# Swapping side chains on a minibinder for RsgA

The target was the CP-type G domain of the small ribosomal subunit biogenesis GTPase RsgA from Lactobacillus acidophilus.

Target sequence: INRIGRPAVANVSHVLLVISAVEPDFSLELLDRFLTFFSWQKVNVTIYLSKADLISEQRLNEIKESLDYYQKIGYPVFIDYHHLEEKIGDMIKDNQIWTLAGQSGAGKSTLLNHLKKDANQTTGAISTSLNRGKHTTRKVELFKLGHGFLADTPGFSSI

Starting minibinder: NWPIRKEIQMLKGQIKVLVDELEKFYDPDGNDLQLNFVLAFSKAIIDIIEEADEETSEEDLEDILQLAKIAKDSAQEIIAIKKAAQ

Predicted structure:
């Protein structure tokens, strides 16, 4: 039996990877390097395309066509802030902890702040309490989202 | 909330032992993301448990219990993986 970690280690091996449409420019080469790295680390990835509102509809459709390949091979892809907490919450199962990752400047802080605001409004006290009590010691902040949690830790969030 | 608080304190003790074991495998060159995350996460859970008090709500205690179980289980599995690789 493979008890070594599939349930528990897999529960903490999820990344919401933030890739920008612009500033920095969208790069399939960069995306491939992230996915290869996380695959080697046995980390599951969901792709979030940020800053889609800053490009033309034509350019966005080109990027979506490029991302269709990744979606077909099993990487969930999200674009747009609308209903994102609900959509991500439906994917986060009991006992799962997801972490943000991505290039500097890609919009991780903006997405995190959006998700934190929605989490606080729906689940409330522990997310706010953990956030307030955490500014001084361990550099990990935890927010309840869906049936699990979203973590903000420098270990995953910086590559 | 006597049973949940007692279980949380038992888990805190277990997690502290597991953190000490995880640190034996820590590589300062930093290439093991799962180890690095679980170590930082487990330390954060210890702090959260120690900040909880008699005014902590039942909903927050249930979340703390869930997080503590995740920390214990994931730390145990990483330690087992690391020992098997030695």
């Amino acid at each position: 039996i493979n008890r070594i970690g599939r349930p528990a280690v897999a529960n903490v091996s999820h990344v919401l990877l933030v890739i920008s449409a612009v500033e920095p420019d969208f790069s399939l080469e960069l995306l491939d390097r992230f996915l290869t790295f996380f695959s080697w680390q046995k980390v599951n990835v969901t792709i979030y395309l940020s800053k889609a509102d800053l490009i033309s509809e034509q350019r966005l459709n080109e990027i979506k066509e490029s991302l269709d390949y990744y979606q077909k091979i099993g990487y969930p892809v999200f674009i747009d802030y609308h209903h994102l907490e609900e959509k991500i919450g439906d994917m986060i199962k009991d006992n799962q902890i997801w972490t943000l990752a991505g290039q500097s400047g890609a919009g991780k802080s903006t997405l995190l702040n959006h998700l934190k605001k929605d989490a606080n409004q729906t689940t409330g006290a522990i997310s706010t309490s953990l956030n307030r009590g955490k500014h001084t010691t361990r550099k990990v902040e935890l927010f309840k989202l869906g049936h699990g949690f979203l973590a903000d830790t420098p270990g995953f969030s910086s590559i | 909330n006597w049973p949940i608080r007692k279980e949380i304190q038992m888990l805190k003790g277990q997690i502290k032992v597991l953190v000490d074991e995880l640190e034996k495998f820590y590589d300062p060159d930093g290439n093991d993301l799962q180890l690095n995350f679980v170590l930082a996460f487990s330390k954060a859970i210890i702090d959260i448990i120690e900040e909880a008090d008699e005014e902590t709500s039942e909903e927050d205690l249930e979340d703390i219990l869930q997080l503590a179980k995740i920390a214990k289980d994931s730390a145990q599995e990483i330690i087992a993986i690391k020992k098997a690789a030695q």

Every structure and change in binding described here was predicted by computation, not measured.

## Round 1: G30V

The binder's G30 sat in a loop and had no stable contact with the target. Swapping it for valine left predicted binding essentially unchanged, so the starting design remained the incumbent. The valine found no partner either, which probably explains the indifference.

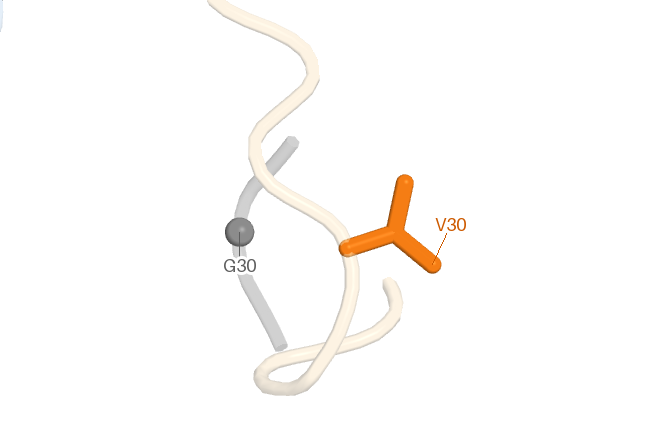
G30V, with the old binder overlaid on the new pose and no target residue near enough to draw; close-ups show old side chains in gray, new ones in orange and target residues in blue. Only one of the repeated predictions is pictured each time, with dashes for its possible hydrogen bonds; the text goes by what most predictions agree on, which may be fewer bonds.

## Round 2: F37L/K82Q

On the binder's second helix, F37 rested against target V12, I97, A151 and T153, while K82, on the third, made no lasting contact. The pair of swaps was predicted to boost binding and was carried forward.

L37 met target T99 and F156, Q82 stayed free, and the binder's F41 picked up target V12. The smaller, more flexible leucine may have suited this largely hydrophobic surface better, though this round alone could not separate the two swaps.

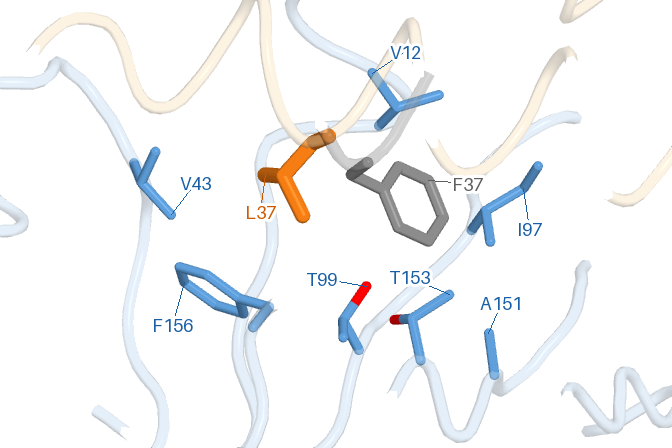
F37L among target V12, I97, T99, A151, T153 and F156.

## Round 3: L33M/L67F

L33, on the binder's second helix, nestled among target F37, F38, Q41, V43 and F156, with a backbone hydrogen bond to Q41. L67, on the third, lay against target L142 and F149. The calculation strongly disfavored the combination, and it was dropped.

M33 kept all the leucine's partners, while F67 retained target L142 but traded F149 for I97. Methionine's flexibility or phenylalanine's bulk could have spoiled a close fit, but neither swap was tested alone.

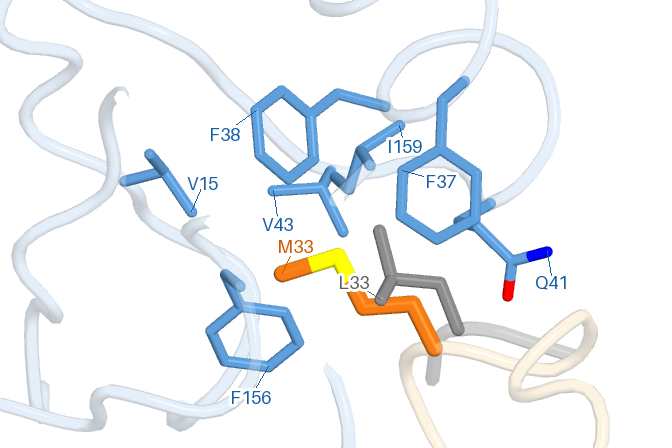
L33M surrounded by target F37, F38, Q41, V43 and F156.

## Round 4: N31L

The binder's loop residue N31 hydrogen-bonded to target Q41 through its backbone. Leucine was slightly favored by the calculation and joined the incumbent.

The bond survived, as a backbone interaction can, and L31 added no contact that would explain the gain. Farther away, binder Q66 exchanged a hydrogen bond to target N95 for bonds to K144 and the backbone of D94.

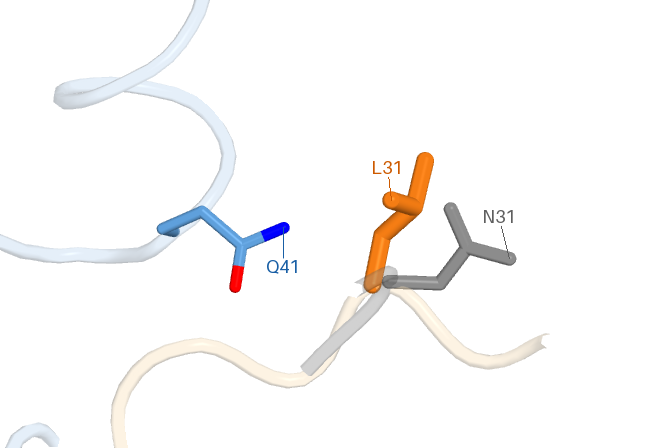
N31L beside target Q41.

## Round 5: N36D

N36, on the binder's second helix, had no consistent target partner. The calculation was indifferent to aspartate here, and the incumbent stood.

D36 leaned on target F156, while binder Q34 lost hydrogen bonds to target S13 and the K42 backbone. A carboxylate offers little to a nonpolar ring, so the new contact may have been worth little.

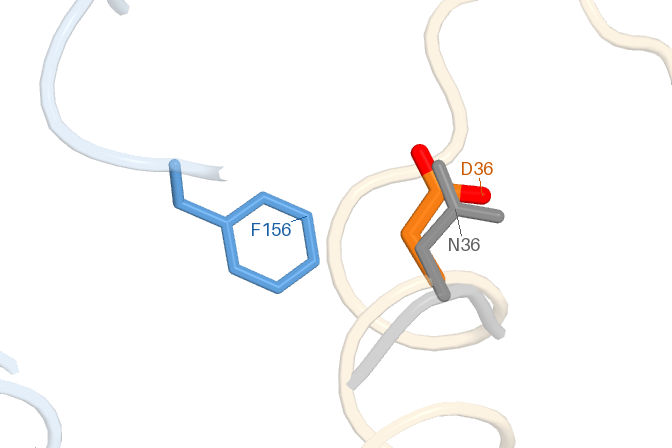
N36D next to target F156.

## Round 6: L37F

The incumbent's L37 touched target F156, and this swap restored the original phenylalanine while keeping binder Q82. It was predicted to diminish binding sharply, so leucine stayed.

The ring reached target T99 and F156, but the binder shifted, its F41 leaving target V12 and its Q34 losing hydrogen bonds. The larger side chain apparently came at its neighbors' expense, which suggests that F37L drove the gain in round 2.

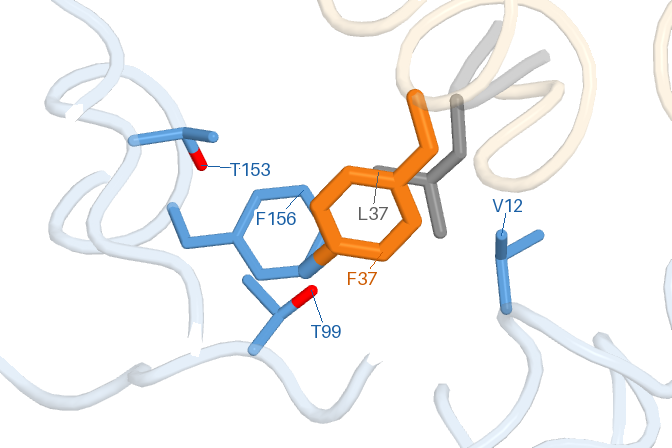
L37F with target V12, T99, T153 and F156.

## Round 7: A84M

Near the end of the binder's third helix, A84 did not engage the target. Predicted binding held level with methionine, and the swap was not kept. M84 formed no stable contact either, so its extra hydrophobic surface presumably went unused.

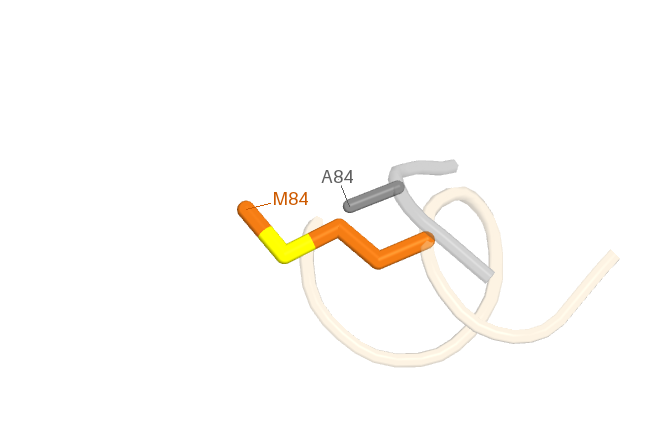
A84M, with no target residue close enough to show.

## Round 8: D47T

D47, on the binder's second helix, lacked a regular partner on the target. Threonine was neither favored nor disfavored by the calculation, leaving the incumbent in place.

T47 settled against target loop residues T136 and T137. Losses elsewhere, including the contact between binder L37 and target F156, may have offset that addition.

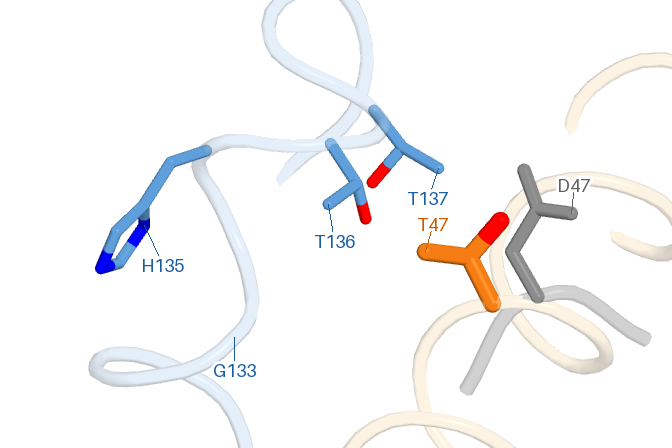
D47T near target G133, H135, T136 and T137.

## Round 9: Q34H

From the binder's second helix, Q34 touched target V9 and hydrogen-bonded to S13 and the backbones of Q41 and K42. Histidine made no appreciable difference to computed binding and was not adopted.

H34 kept target V9 and the S13 bond, and lay against K42 and V43 without the backbone bonds. Its polar ring may have made up in surface contact what it surrendered in hydrogen bonding.

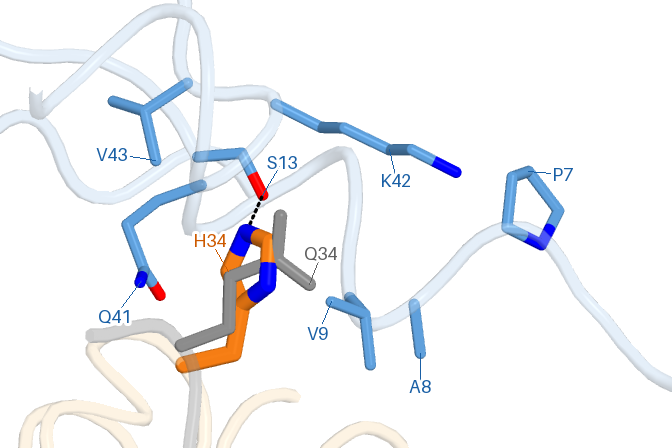
Q34H among target V9, S13, Q41, K42 and V43.

## Round 10: D60S

The binder's D60, on the third helix, had no persistent contact. Serine was predicted to boost binding slightly, and this variant became the incumbent.

S60 was just as unattached, so its contacts did not explain the gain. Elsewhere, binder Q34 gained target V43 but lost its bond to S13, and binder V38 reached target V12.

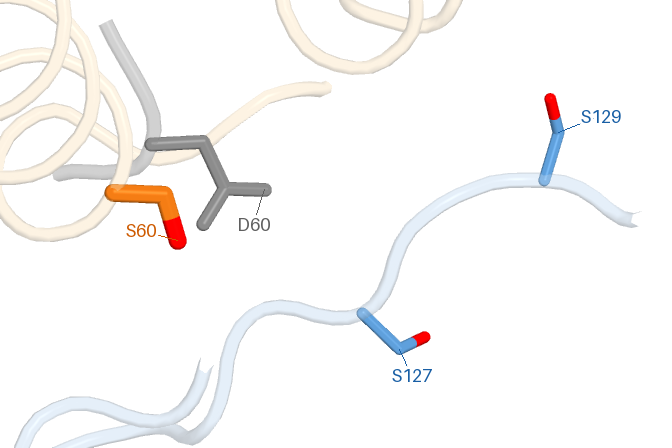
D60S near target S127 and S129.

## Round 11: F41W/A85S

F41, on the binder's second helix, covered target V12, I97, A151 and T153, whereas A85, at the end of the third, had no stable partner. The calculation slightly disfavored the pair, and the incumbent held.

W41 kept only target V12 and I97, and S85 just grazed target N2. Tryptophan may have matched the patch less well, although the small penalty could not be assigned to either swap.

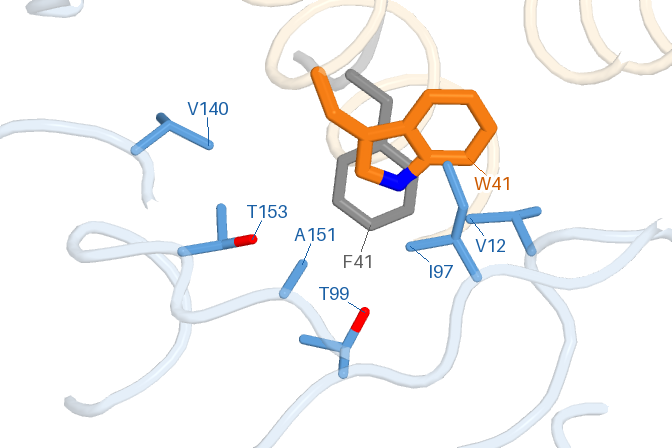
F41W facing target V12, I97, A151 and T153.

## Round 12: L37F

Binder L37, still resting on target F156, was again swapped for phenylalanine, now in a design carrying S60. Predicted binding was diminished, and leucine was retained.

The ring contacted target V12, I97, A151 and F156, but the pose moved. Binder D32 lost its salt bridge to target R6, and binder Q34 lost its bonds to the backbones of target V9 and Q41. As in round 6, accommodating the ring seemed to disturb the surrounding interface.

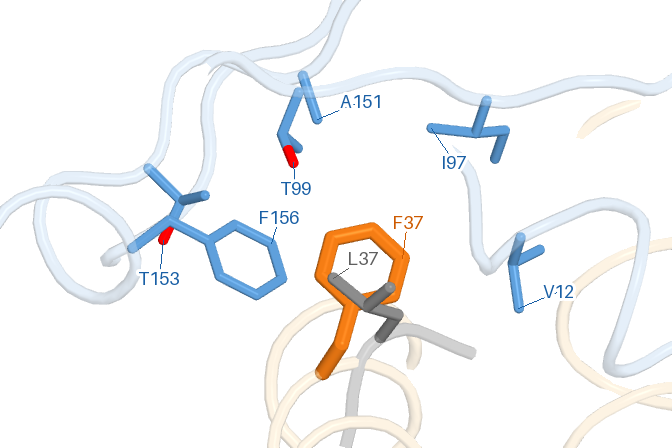
L37F amid target V12, I97, A151 and F156.

## Round 13: F41L/E59D

The binder's F41 lay across target V12, I97, A151 and T153, while its E59, on the third helix, only brushed target T122 and T123. Together the swaps came out about even in the calculation, and neither was kept.

L41 held target V12 and I97, D59 had no lasting contact, and the pose shifted. New contacts, such as binder L37 with target T99, may have compensated for the smaller side chain.

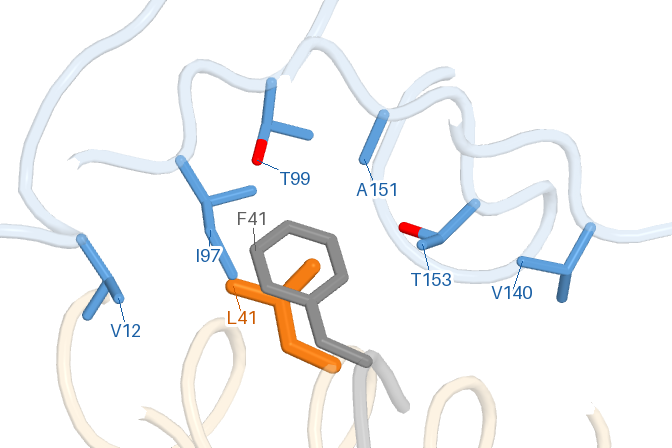
F41L opposite target V12, I97, A151 and T153.

## Round 14: L31F

In the binder's loop, L31 engaged the target only through its backbone bond to Q41. Phenylalanine left predicted binding about where it was, so the incumbent remained.

F31 preserved that bond and also reached the target's F37. The contact between the rings was perhaps too exposed to add much.

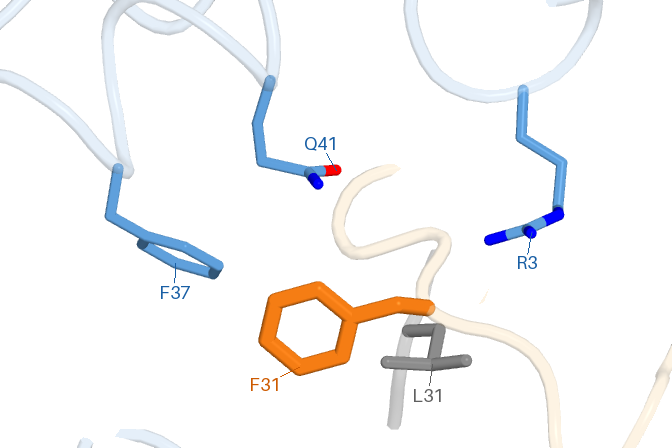
L31F alongside target R3, F37 and Q41.

## The resulting design

The best design came from round 10 and carried N31L/F37L/D60S/K82Q. The calculation strongly favored it over the start, and its interface was modelled with confidence.

Final sequence: NWPIRKEIQMLKGQIKVLVDELEKFYDPDGLDLQLNLVLAFSKAIIDIIEEADEETSEESLEDILQLAKIAKDSAQEIIAIQKAAQ

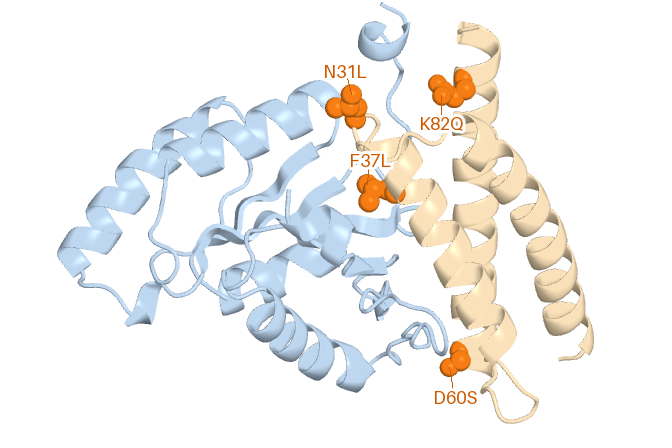
The final complex, with the target in pale blue, the binder in pale orange and side chains that differ from the start as orange spheres.

## What this target wants from a binder

The predictions favored a hydrophobic face spread over two helices. On the binder's second helix, L33 sat against target F37, F38 and F156, L37 against F156, and F41 against V12, I97, A151 and T153. On the third, L67 and I70 shared target I97 and F149. Polar links completed the interface: salt bridges from binder D32 and D63 to target R6 and K144 respectively, and hydrogen bonds from binder Q34 and Q66 to the target's backbone.

The clearest computed preference was for leucine over phenylalanine at binder position 37, even where the ring touched more of the target. Leucine at 31 and serine at 60 were mildly favored, while phenylalanine at 31 and histidine at 34 were tolerated. Position 41 accepted phenylalanine or, alongside E59D, leucine.

The predictions argued against L37F, strongly against L33M/L67F and mildly against F41W/A85S. Each put a larger aromatic side chain into the hydrophobic face, which suggests that fit mattered more than bulk there. New contacts from binder positions 36 and 47 brought no predicted benefit.